The target was an AAA family ATPase from Coriobacteriia.

Target sequence: MLFILTGDIQIGKTRWLKSTCRKLAADGIPCAGVVAPGVWVPSEHGDANGFEKLGIDNLLLPQGERIPFARRRDLAQAEGMFDPNSQSAQIQLGWEISDDAIVQVNAHFDLIAARTHHNGRQSLLVVDELGRLELIRNQGLTSALALLDEGPNPAFPHALIVVRDVLVDPARERFAPSWGDPALVSPTQDAEEAIRRAFKATR

Starting minibinder sequence: PPLPPLTEAQERRILLASIMARRILAEIYGGPPTYGFSNPGIKRAIAKAAADNAADIEKVSDEELRRRVREGIEEARREREQQ

Predicted complex (target, then binder):
């Protein structure tokens, strides 16, 4: 089953994801893929909580390696680190995404894909986040897209992807042929239980 | 039937081969690599890395792995040009 996690609370989504993946793993359901924690600092110009998001990291699951993934475009420009030829720059994202980081994350998904031919525990495939770069431009995390496009398999009978509300329809159009109609979920206990039920029913 | 679980050494070699393949493709075509694991050159790179798997089959040096990865990419490119 494909689960689409959507909603407005970015810091709450990542915290929920990290907690849920940890709980599932403790209960014998490993998670493989990526979670994208933000890099937050206190700021006068911050959000309602007084924080400003400066960047995005990728946390590679299950091993827990954390790599810098993106910086806010204005900060990358000010530091002389902006690449006008990058994938993110070509679609004018507000984030300068490191193309080298994209290579590393895609290589991680290539390893996950290779594992599907090998003995292992049934796992939840986790992709945080698929954005315009992936769903509109068919760029960015292309190995995650390719893995999802293949649909469920014995190693990954279920997947959880994070998609902003405006991109839910593109994601359904792309993945429903191979996954069936996805379950839309919020970062709640009910969503966690739905994932657990899906793994029990797979047996 | 599924193959035996990958060892940590095999996983590291697959990861390295994928990174090598993506960087080689970026050099050949210019600009950022947009290829997924379905790309024939990346598939071949991963397959070569997986084949270098047994403790008694030699650990392929990084230089030799890069050469095999480049060879696989060139083979995949020639096949695509023939279609």
């Amino acid at each position: 089953m494909l689960f689409i996690l959507t909603g407005d609370i970015q810091i709450g989504k990542t915290r929920w994801l990290k907690s849920t993946c940890r709980k599932l793993a403790a209960d014998g359901i490993p998670c493989a893929g990526v979670v994208a924690p933000g890099v937050w600092v206190p700021s006068e110009h911050g959000d309602a909580n007084g924080f400003e998001k400066l960047g995005i990291d990728n946390l590679l699951l299950p091993q827990g390696e954390r790599i810098p993934f993106a910086r806010r475009r204005d900060l990358a420009q000010a530091e002389g680190m902006f690449d006008p030829n990058s994938q993110s720059a070509q679609i004018q994202l507000g984030w300068e995404i490191s193309d080298d980081a994209i290579v590393q994350v895609n290589a991680h998904f290539d390893l996950i894909a290779a594992r599907t031919h090998h003995n292992g525990r049934q796992s939840l495939l986790v992709v945080d986040e698929l954005g315009r770069l992936e769903l509109i431009r068919n760029q960015g995390l292309t190995s995650a897209l390719a893995l999802l496009d293949e649909g469920p398999n014995p190693a990954f009978p279920h997947a959880l992807i994070v998609v902003r509300d405006v991109l839910v329809d593109p994601a359904r159009e792309r993945f429903a042929p191979s996954w069936g109609d996805p379950a839309l979920v919020s970062p709640t206990q009910d969503a966690e239980e739905a994932i657990r039920r899906a793994f029990k029913a797979t047996r | 039937p599924p193959l035996p679980p990958l060892t940590e050494a095999q996983e590291r070699r697959i990861l390295l081969a994928s990174i090598m393949a993506r960087r080689i493709l970026a050099e050949i075509y210019g600009g950022p690599p947009t290829y997924g694991f379905s790309n024939p050159g990346i598939k071949r790179a991963i397959a070569k890395a997986a084949a270098d798997n047994a403790a008694d089959i030699e650990k392929v040096s990084d230089e030799e792995l890069r050469r095999r990865v480049r060879e696989g990419i060139e083979e995949a490119r020639r096949e695509r040009e023939q279609q």

All structures and changes in binding described here were computational predictions, and none was checked by experiment.

## Variant 1: Four scattered positions

Glu11→Asp/Pro32→Thr/Gly36→Ala/Ile46→Met was computed to be strongly unfavorable against the starting binder, which served as the reference. The original residues had touched the target at Leu111 and Arg115 (from Glu11), Gln87, Thr142 and Asp110. The variant could not be placed reliably. A shorter aspartate may have struggled to reach Arg115, but no single substitution could be blamed.

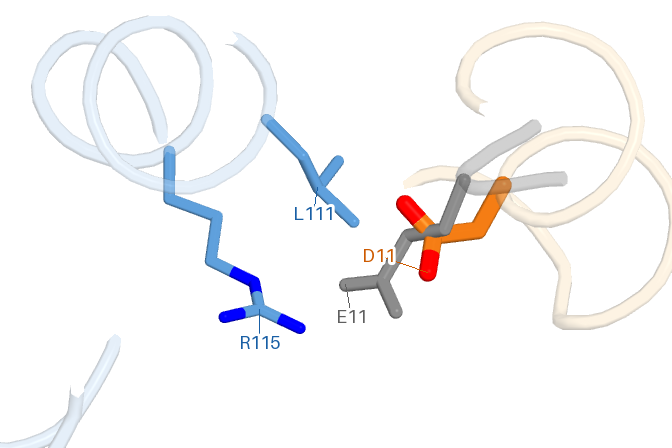
Glu11→Asp overlaid on the reference pose, with the old side chain gray, the new one orange, and target Leu111 and Arg115 blue. These views use one predicted model apiece and draw its polar contacts as dashes; the text goes by what most predictions agree on, which may be fewer bonds.

## Variant 2: Glutamine at 6

On its own, Leu6→Gln was computed to be highly unfavorable. Leu6, in the binder's N-terminal loop, had rested against target Arg115 and His118, and with glutamine no dependable binding mode emerged. Arginine's carbon stem and histidine's ring face both offer packing surfaces, which probably suited leucine better than a polar amide.

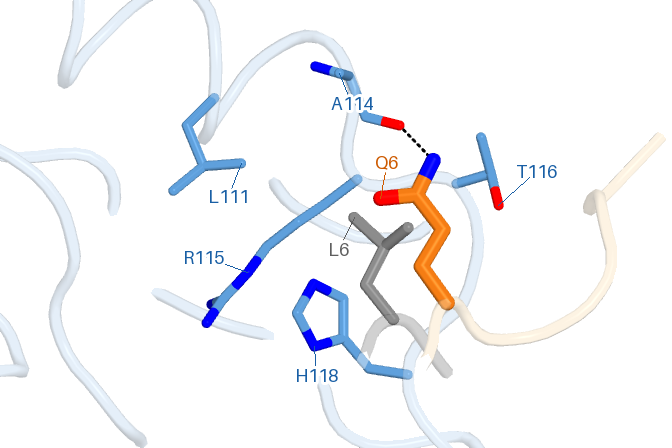
Leu6→Gln beside target Arg115 and His118.

## Variant 3: Leucine at 11

Glu11→Leu, in the binder's first helix, was also computed to be very unfavorable. Glutamate had lain against target Leu111 while forming a salt bridge with target Arg115. Leucine could offer a greasy surface but no charge, so losing the bridge plausibly explained why the complex became uncertain.

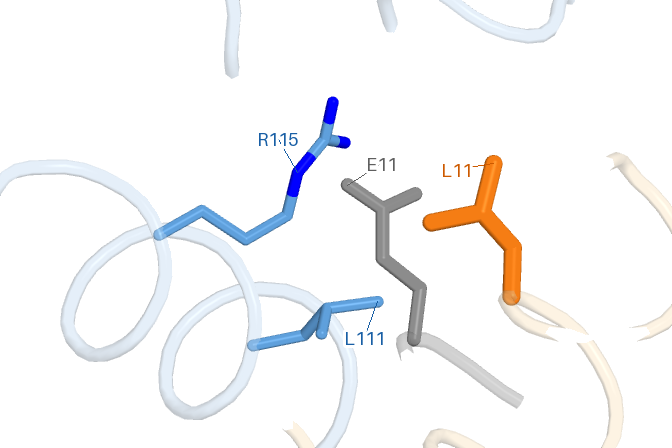
Glu11→Leu near target Leu111 and Arg115.

## Variant 4: Rearranged charges

The combination Ile14→Lys/Arg22→Ile/Pro33→Glu/Ile46→Glu was computed to be strongly unfavorable and yielded no trustworthy complex. It put charges where the binder had made nonpolar contacts with target Leu111, Ala114 and Val103. It also removed Arg22's salt bridge to target Asp110 and introduced a potentially repulsive glutamate beside that acid. Any of these could have contributed.

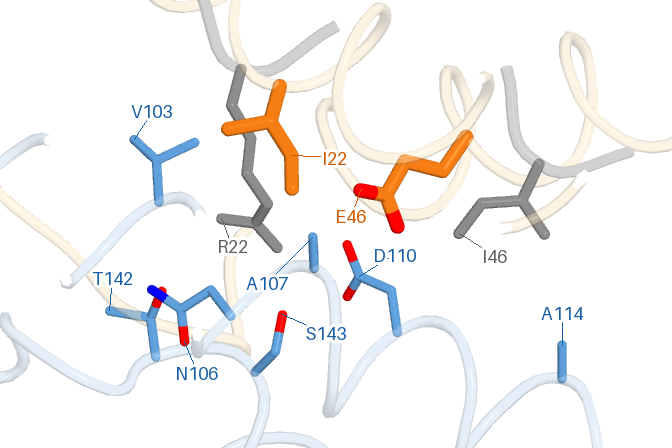
Arg22→Ile/Ile46→Glu overlaid on the reference pose near target Val103, Asn106 and Asp110.

## Variant 5: Leucine at 22

Arg22→Leu alone was computed to be sharply unfavorable. From the first helix, arginine had leaned on the target's Val103 and Asn106, paired with its Asp110 and hydrogen-bonded to its Ser143. Leucine could make neither polar interaction, a likely reason the binder found no convincing position.

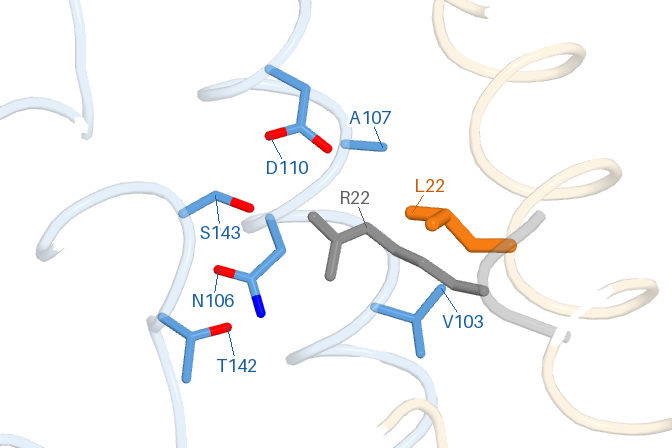
Arg22→Leu among target Val103, Asn106, Asp110 and Ser143.

## Variant 6: Two hydrophobic swaps

Leu3→Phe/Ile19→Leu was computed to be unfavorable. Binder Phe3 preserved the backbone hydrogen bonds to target His117 and Asn119 and the packing against His118. In the first helix, Leu19 still met target Ala107 but lost Val103. That suggested isoleucine's branching fitted better, although neither substitution was tested alone.

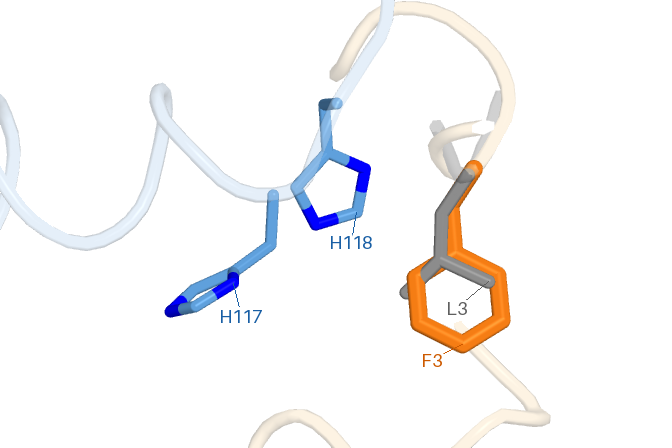
Leu3→Phe beside target His117 and His118.

## Variant 7: Histidine at 22

Arg22→His was computed to be favorable, and this variant became the reference. Histidine stayed against target Val103 and Asn106 and replaced the salt bridge to Asp110 with a hydrogen bond.

In the nearby binder loop, Pro33 left Val103, while Tyr35 gained a backbone hydrogen bond with target Asn138 and packing against target Leu145 and Ala146. The compact ring may have satisfied Asp110 while letting that loop settle differently.

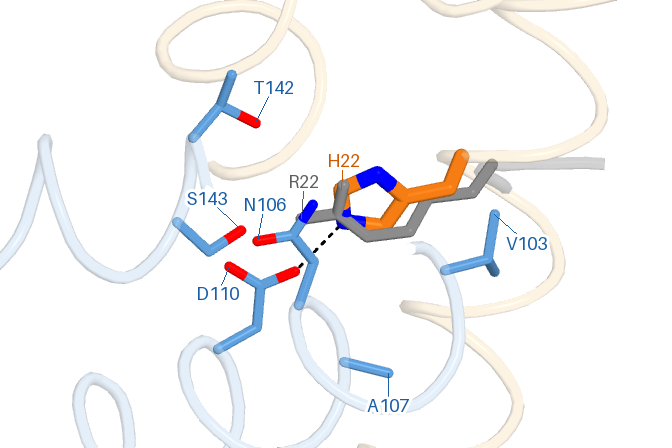
Arg22→His facing target Val103, Asn106 and Asp110.

## Variant 8: Alanine at 82

Gln82→Ala was computed to be essentially neutral, leaving the reference unchanged. The position lay in the binder's fourth helix, where neither side chain made lasting contact with the target.

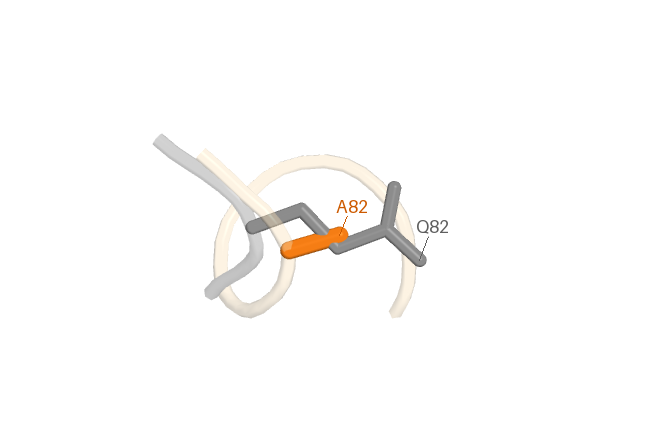
Gln82→Ala, with no target residue close enough to draw.

## Variant 9: Positions 34, 37, 53 and 82

Together, Thr34→Val/Phe37→Glu/Asn53→Gly/Gln82→Ala were computed to be favorable, and all four were carried forward. Binder Thr34 had only grazed target Asn138, Gln139 and Thr142, whereas valine, with a methyl replacing the hydroxyl, nestled against Asn138. The other three positions had no persistent target contact in either the reference or the variant. Better loop packing was a plausible explanation, but valine's share was not isolated.

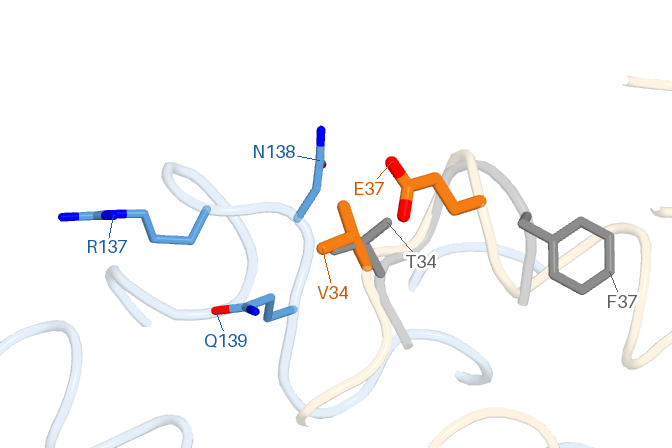
Thr34→Val/Phe37→Glu with target Arg137, Asn138 and Gln139.

## Variant 10: The N-terminal loop and first helix

Pro2→Glu/Leu3→Phe/Ser18→Leu/Ile19→Thr was computed to be heavily unfavorable. The binder's N-terminal loop largely let go, losing its backbone bonds to target His117 and Asn119 along with packing from positions 2, 5 and 6. In the helix, Leu18 reached target Leu111 but gave up serine's hydrogen bond to Asp110, and Thr19 only skimmed target Val103 and Ala107. The damage was too widespread to assign to one substitution.

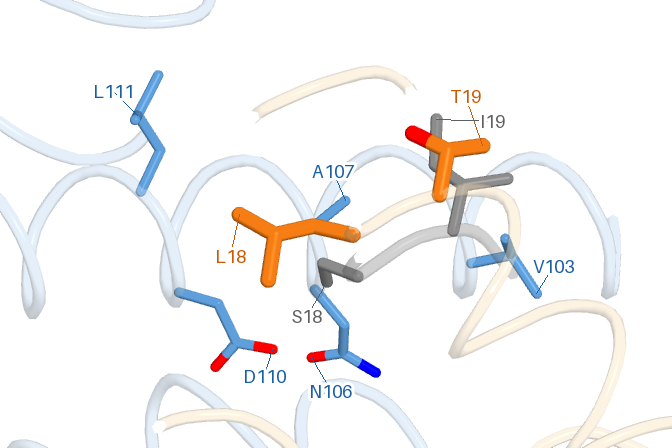
Ser18→Leu/Ile19→Thr opposite target Val103, Ala107, Asp110 and Leu111.

## Variant 11: Two phenylalanines

The pair Ser18→Phe/Tyr35→Phe was computed to be unfavorable. Each substitution removed a hydroxyl and its hydrogen bond to a target acid, Asp110 for Ser18 and Asp149 for Tyr35. Phe18 spread onto target Leu111 and Ala114, but binder Ile14 lost Ala114 and binder Leu6 lost target Arg115. The added nonpolar surface apparently did not repay these losses.

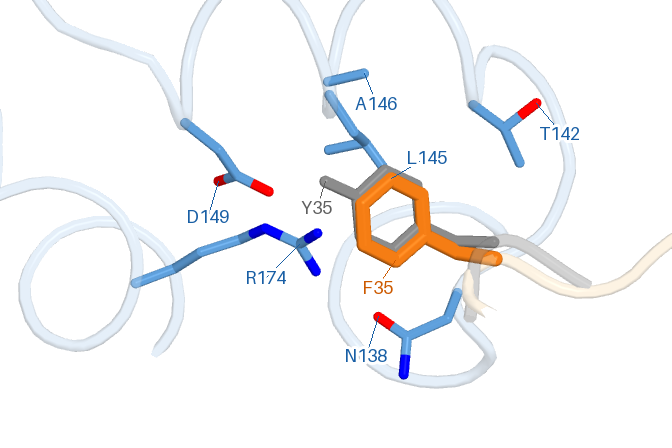
Tyr35→Phe near target Asn138, Thr142, Ala146 and Asp149.

## Variant 12: Positions 33 and 59

Pro33→Leu/Lys59→Arg was computed to make little difference and was not kept. Like proline, leucine merely brushed the target around Gln139 and Thr142, and position 59, in the binder's third helix, had no stable target partner. A hydrogen bond from binder His22 to target Ser143 disappeared at no evident cost.

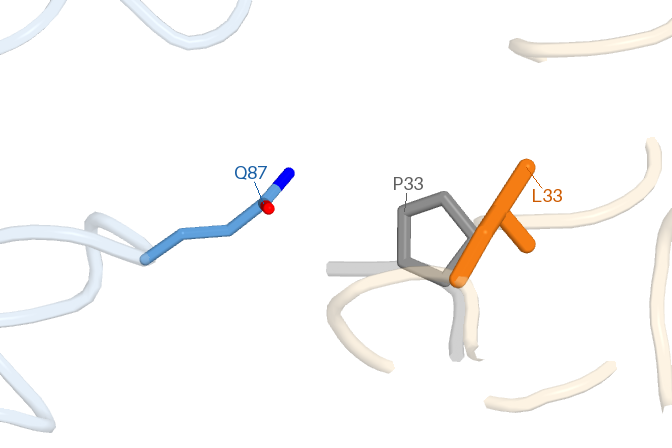
Pro33→Leu with target Gln87.

## Variant 13: Positions 33 and 50

Computed to be favorable, Pro33→Asp/Ala50→Leu became part of the reference. Binder Asp33 made only glancing contact with target Asn138, Gln139 and Thr142, and Leu50, in the binder's second helix, made none consistently. Binder Tyr35 gained packing against target Asp149, hinting at an indirect effect, but the substituted residues' own contacts did not explain the gain.

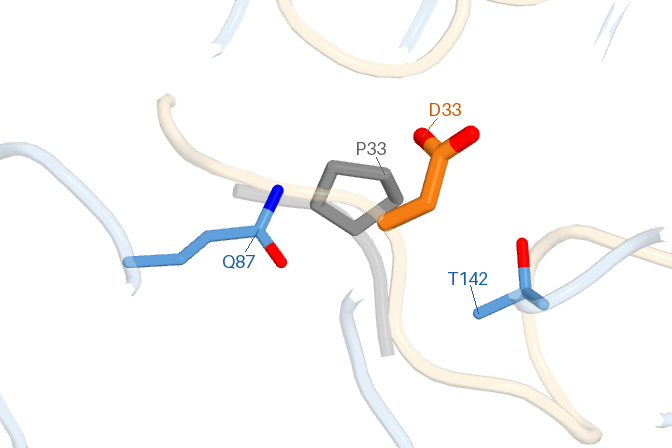
Pro33→Asp with target Gln87 and Thr142.

## Variant 14: Tyrosine at 3

Leu3→Tyr was computed to be unfavorable. Tyrosine added packing against target His117 but lost the backbone hydrogen bond to target Asn119, from which binder Pro2 also separated. Farther away, binder Ile14 and Tyr35 lost packing against target Ala114 and Asp149, respectively. The larger ring may have shifted the loop out of alignment.

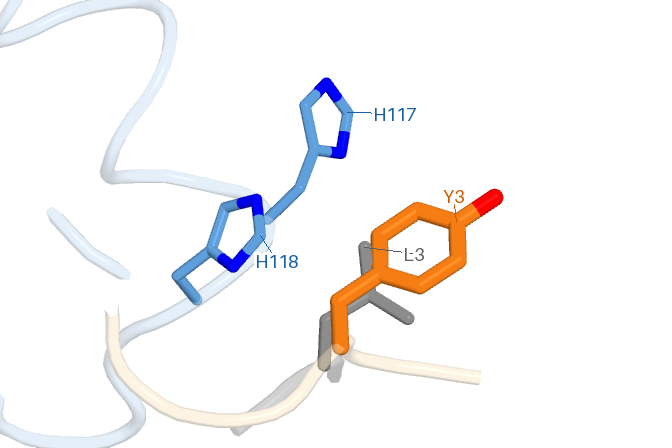
Leu3→Tyr beside target His117 and His118.

## Variant 15: Asparagine at 22

His22→Asn was computed to be unfavorable by a wide margin. Asparagine retained target Val103 but lost both Asn106 and the hydrogen bond to Asp110, and binder Tyr35 came away from target Thr142. Although it can donate hydrogen bonds, asparagine probably lacked the reach and shape to fill this site.

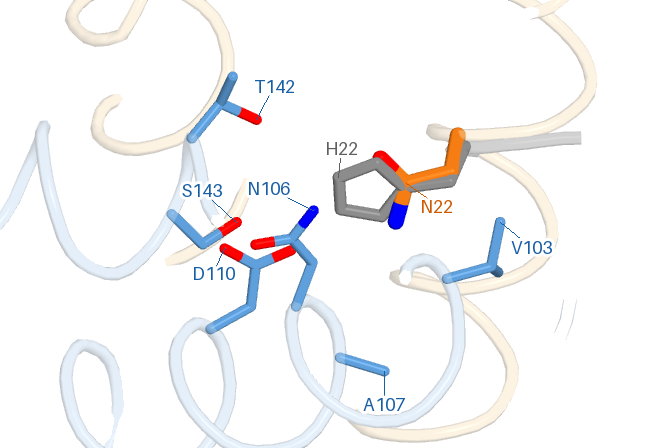
His22→Asn near target Val103, Asn106 and Asp110.

## Variant 16: Three reversions and a proline

His22→Arg/Asp33→Pro/Glu37→Phe/Ala54→Pro was computed to be unfavorable. Arginine recovered its salt bridge to target Asp110 and hydrogen bond to target Ser143, while the other three new residues scarcely met the target. However, binder Val34 lost target Gln139, and binder Tyr35 lost its backbone bond and packing with target Asn138. This echoed variant 7 in reverse, though four simultaneous changes left the cause open.

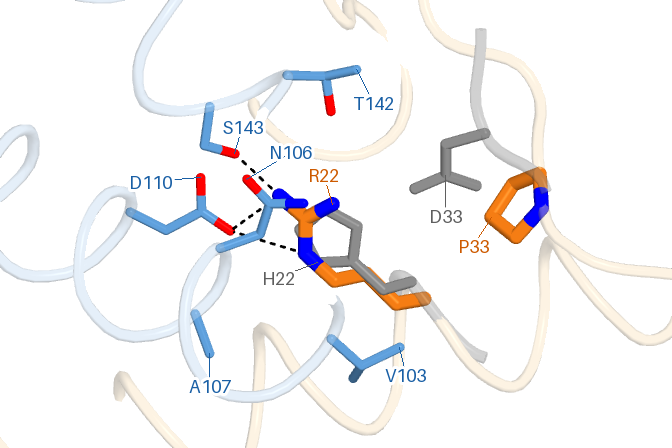
His22→Arg/Asp33→Pro with target Val103, Asp110, Thr142 and Ser143.

## Variant 17: Positions 11 and 42

Glu11→Tyr/Ile42→Val was computed to be very unfavorable, with no reliable bound arrangement. Binder Ile42 had only lightly touched target Asp110, whereas Glu11 had held the salt bridge to target Arg115. Given variant 3, the missing charge was the likelier cause.

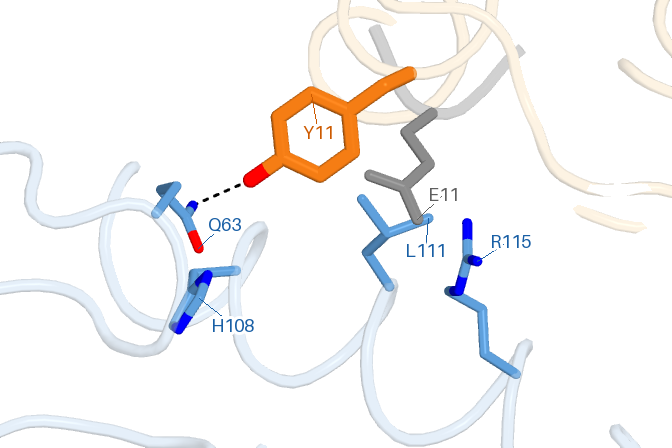
Glu11→Tyr near target His108, Leu111 and Arg115.

## Variant 18: Lysine at 22

The substitution His22→Lys was computed to be strongly unfavorable. Lysine kept the packing against target Val103 and Asn106 and even formed a salt bridge with Asp110. Yet binder Tyr35 lost its hold on target Asn138, and binder Pro2 left target His118. A sensible local pairing seemed to count for less than the contacts lost elsewhere.

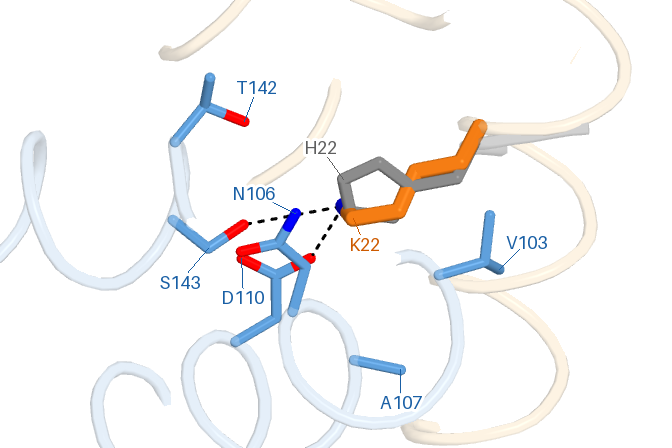
His22→Lys facing target Val103, Asn106 and Asp110.

## The resulting design

The best design overall was the reference from variant 13: PPLPPLTEAQERRILLASIMAHRILAEIYGGPDVYGESNPGIKRAIAKALADGAADIEKVSDEELRRRVREGIEEARREREAQ

It carried Arg22→His/Pro33→Asp/Thr34→Val/Phe37→Glu/Ala50→Leu/Asn53→Gly/Gln82→Ala. Together these were computed to be strongly favorable against the start, and the interface was modelled with confidence.

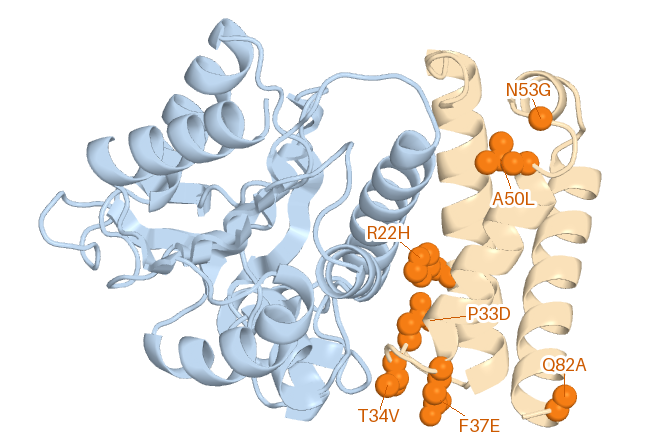
The whole final complex, with the target pale blue, the binder pale orange and the substituted side chains as orange spheres.

## What this target wants

The predictions favored a binder helix laid along the target helix spanning Asp100 to Arg115. Hydrophobic binder residues Ile14, Leu15 and Ile19 covered target Val103, Ala107, Leu111 and Ala114. Binder Glu11, Arg23 and Lys43 paired with target Arg115, Asp100 and Glu150, respectively, though only the first pairing was probed. Around target Asp110, the preferred binder had a small hydroxyl at 18, isoleucine at 46 and histidine at 22, where arginine came second.

Two binder loops completed the modelled interface. The N-terminal one did best with leucines at 3 and 6 and its backbone bonded to target His117 and Asn119. The other placed Tyr35 between target Asn138 and Asp149, alongside Asp33 and Val34, which were favored only as parts of combinations.

The predictions argued against removing the acid at 11, making position 6 polar, or putting leucine, asparagine or lysine at 22. Variants with aromatics at 3 or bulky residues at 18 also fared poorly. Above all, they favored side chains that fitted the central helix while leaving both loops seated on the target.